Our target is an anti-sigma factor antagonist from an unclassified Cyanobium, possibly just one domain of the protein. The site is a largely helical surface with adjoining loops, mixing hydrophobic and charged side chains.

Here is the target: MEDLYVLRPSGFIDAEKGLELRHTIGDLVAARPQDILIDCAGVDFMDSSGFGCLVATLKRVREQGRQLYLCSLSSQLRMVLELTGTDRVFTVFPGYEECLAHLRSARPLTPPPPAR

And here is the starting design, a 75-residue minibinder: MKEDFFELLSMVSEDEIVEFFQAHGKMLKKEFKEQEKLYKKDKGKNPKIVKKYYKMLKKQAKGFQEFRDYLLKRQ

Structure prediction before any mutation:
């Protein structure tokens, strides 16, 4: 049974908050197999240290055989990803519902969840 | 498609990744907030404000480009 765990960080993601995310997600994927979505709607900016923690987190989640998704990136962070070409490294959606729609289409034999 | 970058990542530890980006991460939160506020208020009309805002974004992106180059050299 596959699950999606959603995290919603906020503010400025620096080394400290990045480390917290890394540890939290590491514990989540170690405890049971699940995909992770980081919903960045409340994130104003992520500095280089925070980004390094995000890359380390991607490595950890992929080593557990799971996927890491991002959504709701600010226009500034989207531009940074485009400038570096890393939008092909991370799987990014406009928002939460677009991520769910993608997961639903990737597993077409699973009935869709009821509307909320 | 992501497999090429993930194969490169398998050659380094999580701690090495974090340490690399810590060495390259020096963007001040105050500077970002000030430049973003000016850029939004100006609405792209002043070339100096636009240029400085994009220079700030490129500075943020530089660390990832250097990290990818670093990984490629380790092969």
């Amino acid at each position: 049974m596959e699950d999606l765990y959603v995290l919603r960080p906020s503010g400025f993601i620096d080394a400290e908050k990045g480390l917290e995310l890394r540890h939290t997600i590491g514990d989540l994927v170690a405890a049971r197999p699940q995909d992770i979505l980081i919903d960045c709607a409340g994130v104003d900016f992520m500095d280089s240290s925070g980004f390094g923690c995000l890359v380390a987190t991607l490595k950890r989640v992929r080593e557990q055989g799971r996927q890491l998704y991002l959504c709701s990136l600010s226009s500034q962070l989207r531009m940074v990803l485009e400038l570096t070409g890393t939008d092909r490294v991370f799987t990014v959606f406009p928002g939460y519902e677009e991520c769910l729609a993608h997961l639903r289409s990737a597993r077409p034999l699973t009935p869709p969840p009821p509307a909320r | 498609m992501k497999e090429d970058f993930f194969e490169l990542l398998s050659m380094v530890s999580e701690d090495e990744i974090v340490e690399f980006f810590q060495a390259h991460g020096k963007m001040l939160k105050k500077e970002f907030k000030e430049q973003e506020k000016l850029y939004k208020k100006d609405k792209g009309k002043n070339p100096k404000i636009v240029k400085k805002y994009y220079k700030m974004l490129k500075k943020q992106a530089k660390g990832f480009q250097e990290f990818r180059d670093y990984l490629l050299k380790r092969q």

Every structure and outcome you will hear about was computed, so treat them as plausible but untested. Each mutant was built on, and compared with, the best design so far, which I'll call the template. Changes were always in the binder, and were carried forward only when the mutant ranked higher.

## Positions 5 and 64

We begin with F5W and F64R. F5 lay against target V55 and V89, and F64 against target F51, T84 and T86.

The mutant ranked about level with the template. W5 touched target T86 and V89, while R64 kept F51 and T84, reached V80 and hydrogen-bonded to the backbone of M46 and D47. Arginine's long stem and polar tip may have made up for the lost ring.

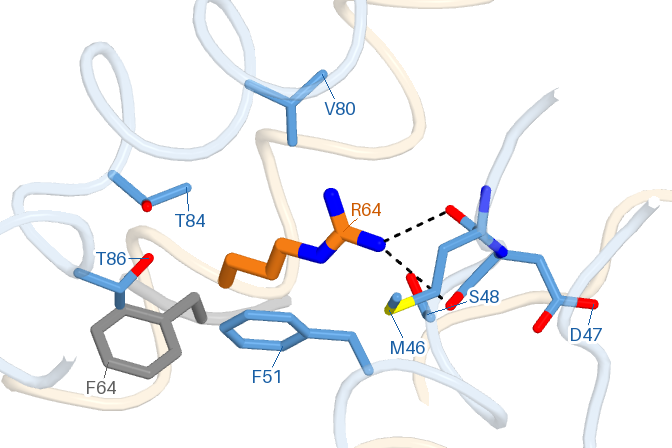
F64R among target M46, D47, F51, V80 and T84, with the old side chain gray, the new one orange and the target blue. Each close-up shows one of several predicted models, with close polar atoms joined by dashes; the text goes by what most predictions agree on, which may be fewer bonds.

## Positions 3 and 40

Next came E3D and K40F. E3 formed a salt bridge with target R62, whereas K40 had no lasting contact.

Predicted affinity was essentially unchanged. The shorter D3 lost the bridge, and F40 met target F12. Either both effects were small or they cancelled.

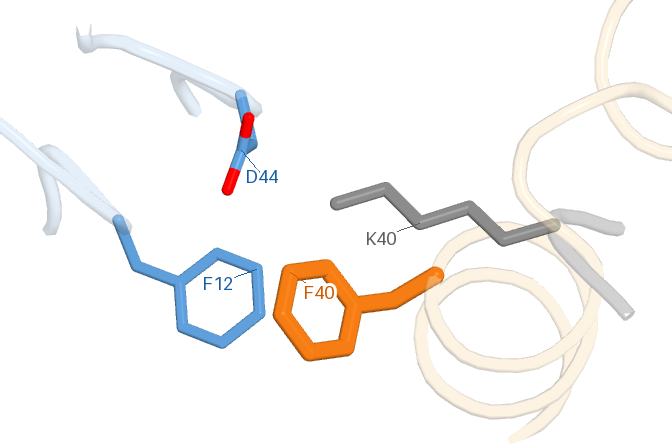
K40F near target F12 and D44, with the old binder overlaid on the new pose.

## Positions 33 and 36

This mutant paired K33R with E36F in the second helix. K33 had no stable partner, and E36 hydrogen-bonded to target Q76.

It was predicted to bind better and became the template. R33 lay against target F12 and formed a salt bridge with D14, while F36 settled onto target F12, D44 and F45. An aromatic ring probably suited that phenylalanine-rich patch better than a carboxylate, though the two changes share the credit.

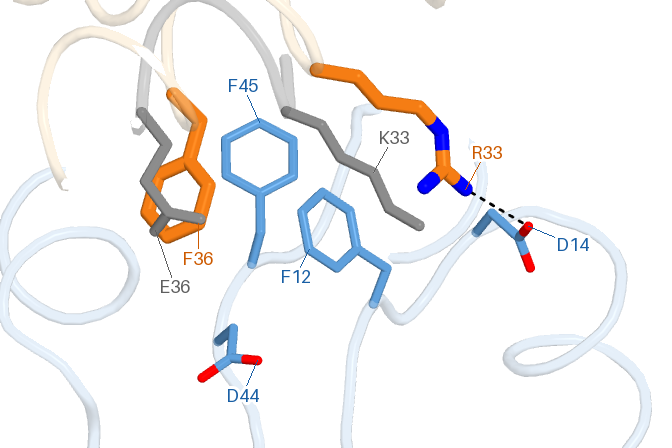
E36F and K33R beside target F12, D14, D44 and F45, with the old binder overlaid on the new pose.

## Positions 14 and 33

Now consider E14F with R33N. Binder E14 touched target A56 and K59 and formed salt bridges with R22 and R60, although it also sat near the like-charged E63. R33 held target F12 and D14.

The mutant ranked far lower. F14 rested on target K59, R60 and E63 but could not pair with the arginines, and N33 only grazed F12. Losing salt bridges at both positions was a likely cause.

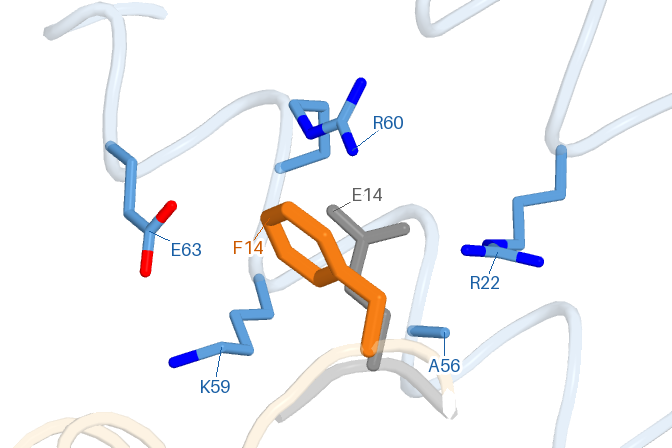
E14F among target R22, A56, K59, R60 and E63.

## Positions 14, 15 and 21

Here the changes were E14R, D15K and F21Y. Binder E14 paired with target R22 and R60, D15 also paired with R22, and F21 covered target F51 and G52.

Predicted affinity fell sharply. The complex could not be modelled with confidence, so there are no new contacts to describe. Putting positive charges opposite arginines plausibly caused repulsion, but the tyrosine's added hydroxyl may also have mattered.

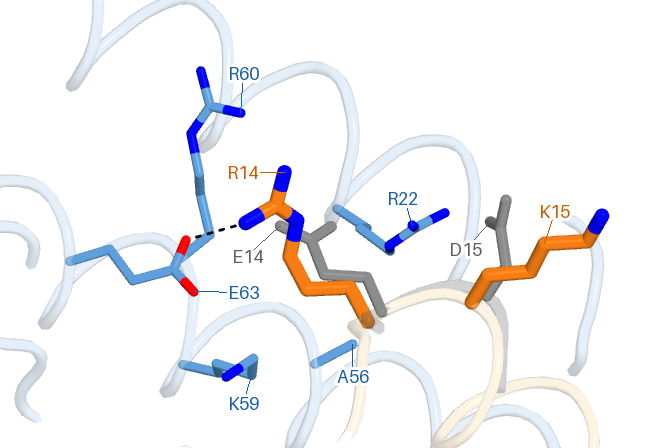
E14R and D15K with target R22, K59, R60 and E63.

## Positions 22 and 54

Take Q22E and Y54F. Binder Q22 just brushed target S49, and Y54 leaned on target M79.

The ranking hardly moved. E22 gained a hydrogen bond to target S49, though binder E14 lost some packing against target R22. F54 still leaned on M79, suggesting that the ring made this contact without needing the hydroxyl.

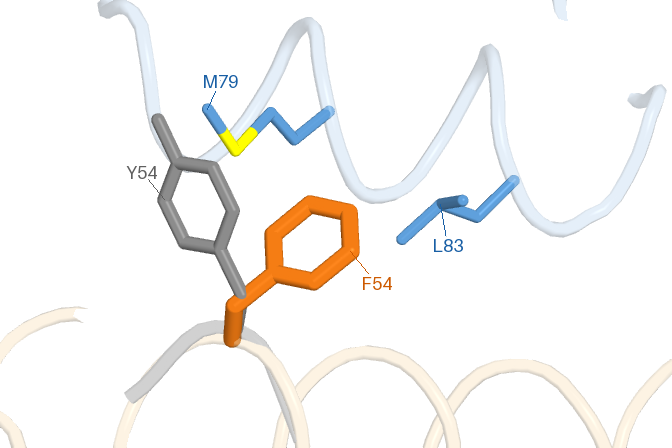
Y54F beside target M79 and L83.

## Positions 40, 53 and 68

This mutant combined K40Q, Y53L and R68K. Y53 rested on target Q76, while K40 and R68 only skimmed target D44 and T84, respectively.

It was predicted to bind worse. Neither Q40 nor L53 held a contact, and K68 still skimmed T84. The clearest loss was at position 53, where leucine may have been too short to replace the ring.

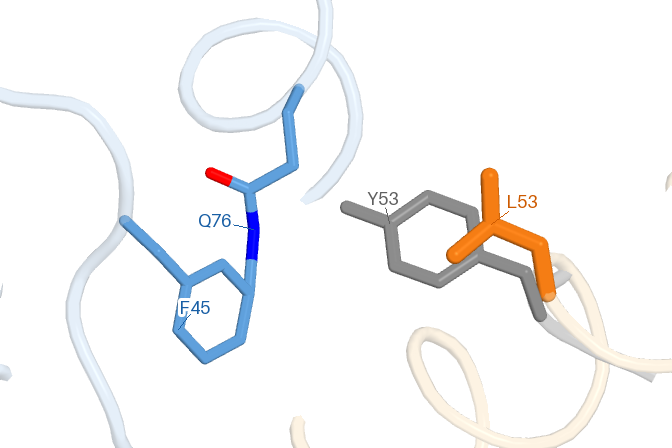
Y53L near target F45 and Q76.

## Positions 13 and 60

Then came S13I and Q60N. S13, in a loop, lightly touched target K59. Q60 lay against target V80 and hydrogen-bonded to Q76 and the backbone of M46.

This design ranked far below the template. I13 still only brushed K59, while N60 made glancing contact with target F45 through S48 and lost the hydrogen bonds. Asparagine offers the same amide one carbon shorter, so reach was probably the issue, although the loop change may have contributed.

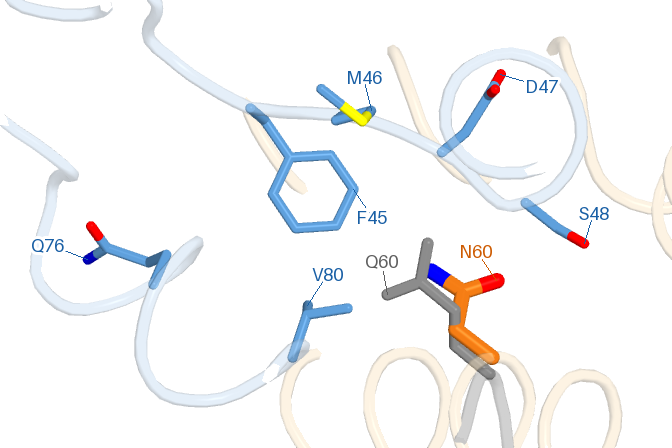
Q60N among target F45, M46, Q76 and V80.

## Positions 40 and 63

With K40G and G63I, one glycine came in and another went out. K40 had grazed target D44, and G63 had no regular contact.

Predicted affinity was higher, making this the new template. G40 had no steady partner and I63 only brushed target S48, so the contacts don't explain the gain. Replacing glycine may have steadied the third helix, but that is conjecture.

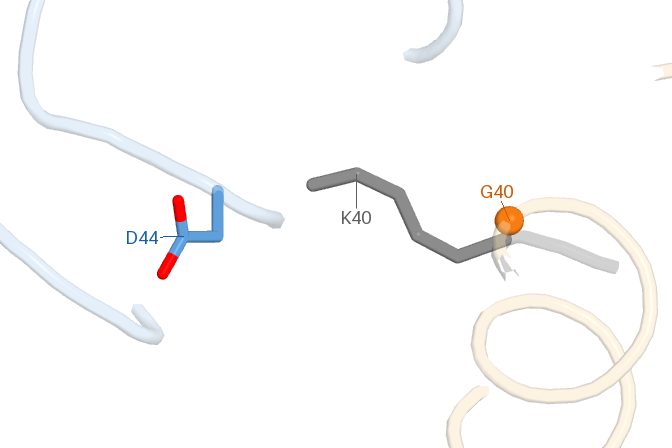
K40G near target D44.

## Positions 1, 18 and 57

Next we had M1Q, V18I and L57I. M1 was free of the target, V18 touched target R22 and C53, and L57 touched target Q76 and M79.

The mutant was predicted to bind about as well as the template. Q1 stayed free, I57 kept the same partners, and I18 added target L19 and A56. There seemed to be room for the extra carbon, but no evident benefit.

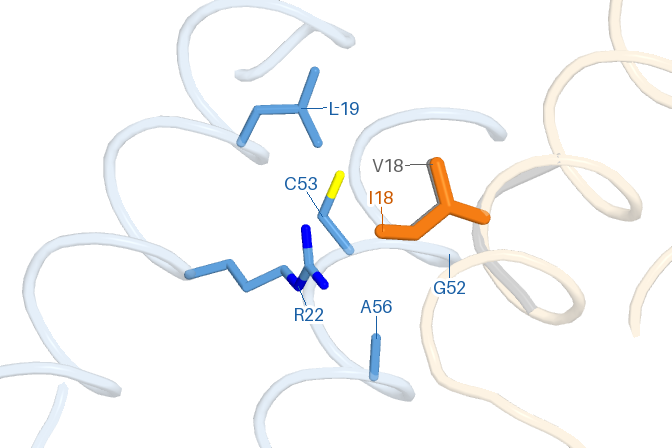
V18I among target L19, R22, C53 and A56.

## Positions 1, 9 and 36

Now look at M1G, L9E and F36K. M1 had no partner. L9 sat against target V55, with a backbone hydrogen bond to K59, and F36 lay on target D44 and F45.

The result ranked much lower. G1 remained free, E9 touched only target K59, and K36 kept only F45. Binder R33 also lost its salt bridge, and Q60 its bond to target Q76. Placing charges on two hydrophobic patches probably did the damage, though we cannot apportion it.

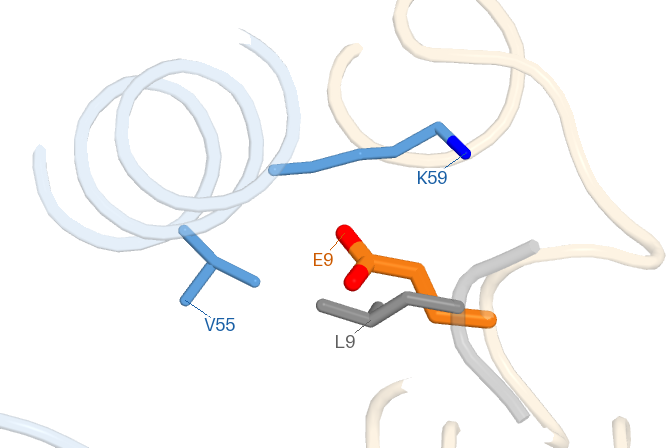
L9E beside target V55 and K59.

## Positions 1, 22 and 57

This mutant carried M1S, Q22D and L57I. As before, M1 was free, binder Q22 grazed target S49, and L57 touched target Q76 and M79.

It ranked higher and took over as the template. S1 stayed free and I57 kept its partners, while both D22 and binder K29 now hydrogen-bonded to target S49. Those bonds may explain the gain. Yet E22 had also bonded to S49 without improving the ranking, so that bond alone need not be enough.

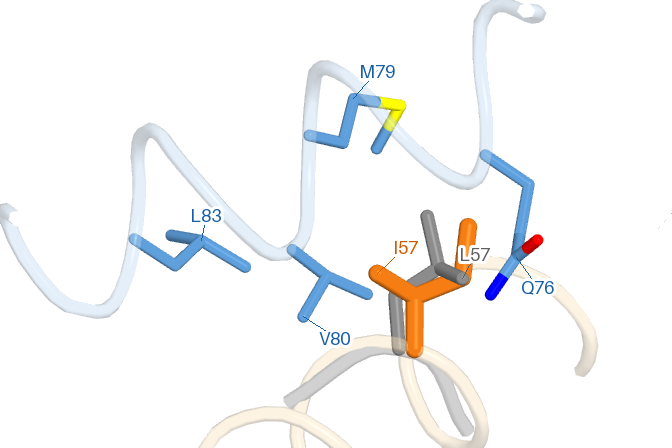
L57I among target Q76, M79, V80 and L83.

## Positions 25 and 64

We turn to G25S and F64V. G25 just reached target S48, while F64 spread across target F51, V55, V80, T84 and T86.

The mutant was predicted to bind better, so both changes were kept. S25 brushed target S48 and S49, and V64 retained only F51 and T84. Meanwhile binder F36 gained contact with target F12, and binder M56 and Q60 with F45. The smaller side chain may have let the helices settle differently, or removing a glycine may have firmed up the second helix.

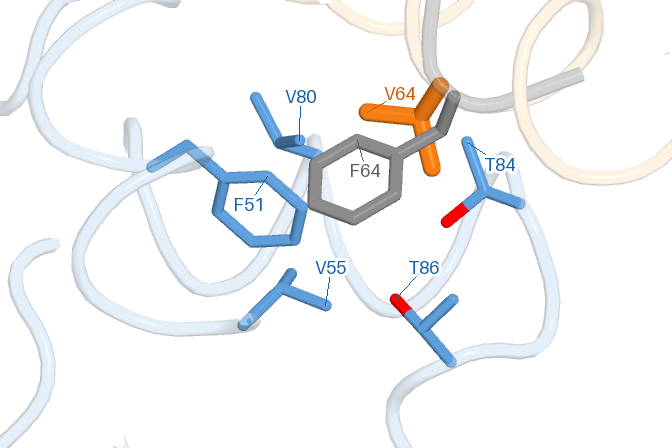
F64V among target F51, V55, V80, T84 and T86.

## Positions 11 and 48

The changes M11L and K48E involved binder residues with no persistent target contact.

Predicted affinity stayed about the same. Neither new residue engaged the target, which is probably why even a charge reversal passed unnoticed.

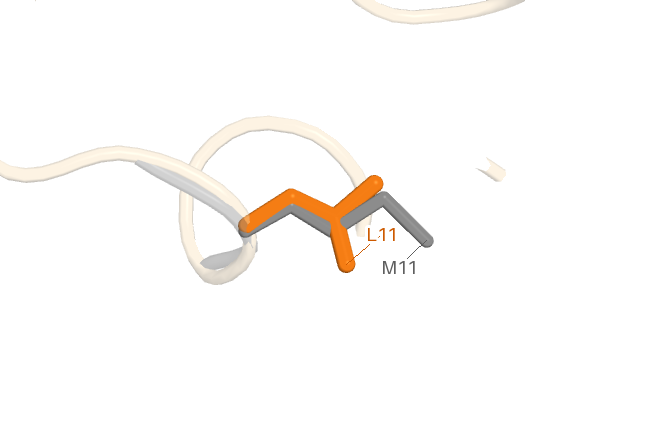
M11L, with no target residue close enough to be drawn.

## Positions 5 and 33

Here we had F5Y and R33H. F5 touched target V89, and R33 lay on target F12 while pairing with D14.

The two designs ranked about equally. Y5 kept V89, but H33 lost the salt bridge and only grazed F12. That bridge therefore looked dispensable, pointing to E36F in the earlier gain with K33R, and to E14F in the steep drop with R33N.

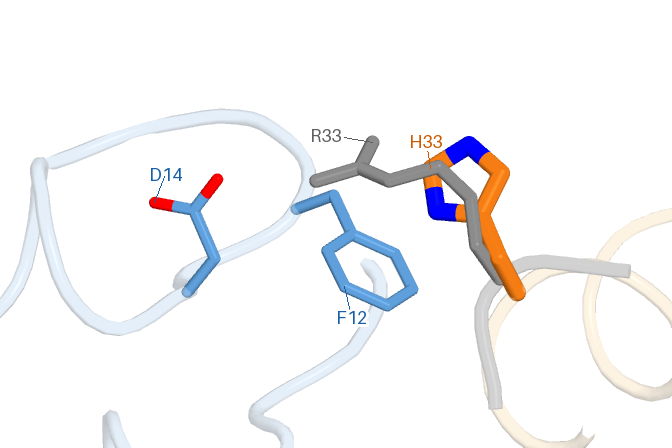
R33H beside target F12 and D14.

## Positions 9 and 22

Consider L9R with D22N. L9 sat against target V55 and bonded through the backbone to K59, while D22 hydrogen-bonded to target S49.

This mutant was predicted to bind far worse. N22 preserved its bond, but R9 lost leucine's contacts and came close to the positive target R62. Binder K2 also let go of target V89 and T91. Both charges tried at position 9 appeared in mutants that fell steeply, suggesting a need for hydrophobic packing there.

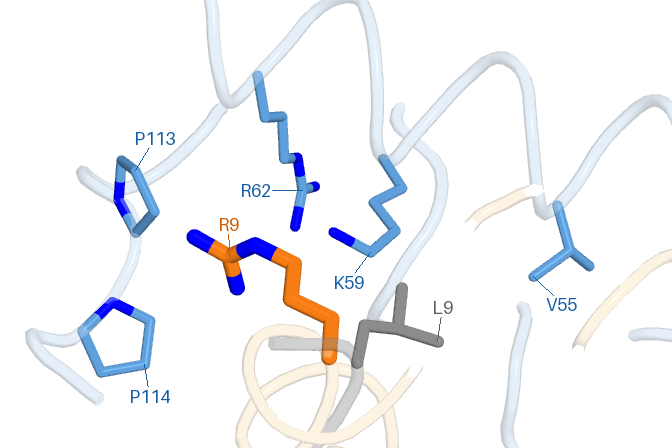
L9R with target V55, K59 and R62.

## What this target wants

The best design combined M1S, Q22D, G25S, K33R, E36F, K40G, L57I, G63I and F64V. It ranked far above the start, with a confidently modelled interface.

Here is its sequence: SKEDFFELLSMVSEDEIVEFFDAHSKMLKKEFREQFKLYGKDKGKNPKIVKKYYKMIKKQAKIVQEFRDYLLKRQ

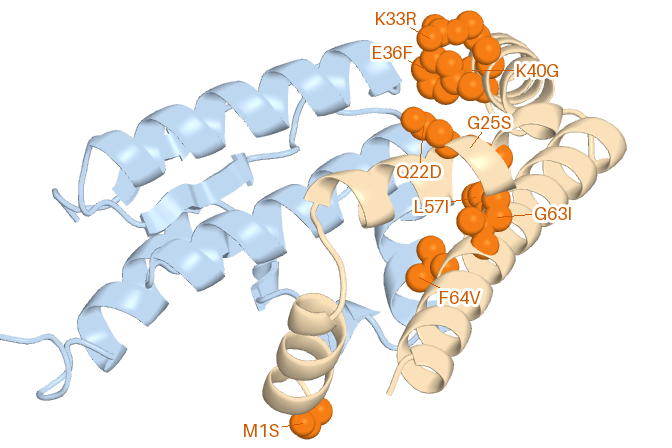
The final complex, with the target pale blue, the binder pale orange and side chains that differ from the start as orange spheres.

Remember that the changes came in groups, so individual roles are inferred. The predictions favored acids at binder positions 14 and 15 facing target R22 and R60, leucine at 9 against V55, and an aromatic ring at 36 on F12 and F45. They favored glutamine at 60, long enough to bond with target M46 and Q76, and perhaps a ring at 53 and a short polar residue at 22 beside S49.

Binder I17 and F21 covered the target helix around G52, while I57 and V64 supplied hydrophobic contact with target M79 and F51. Positions 5, 33 and 64 accepted several side chains, and a longer list of contacts did not reliably mean higher predicted affinity.

What the predictions argued against was placing a charge at binder position 9, shortening Q60, or giving up the acids that faced the target's arginines.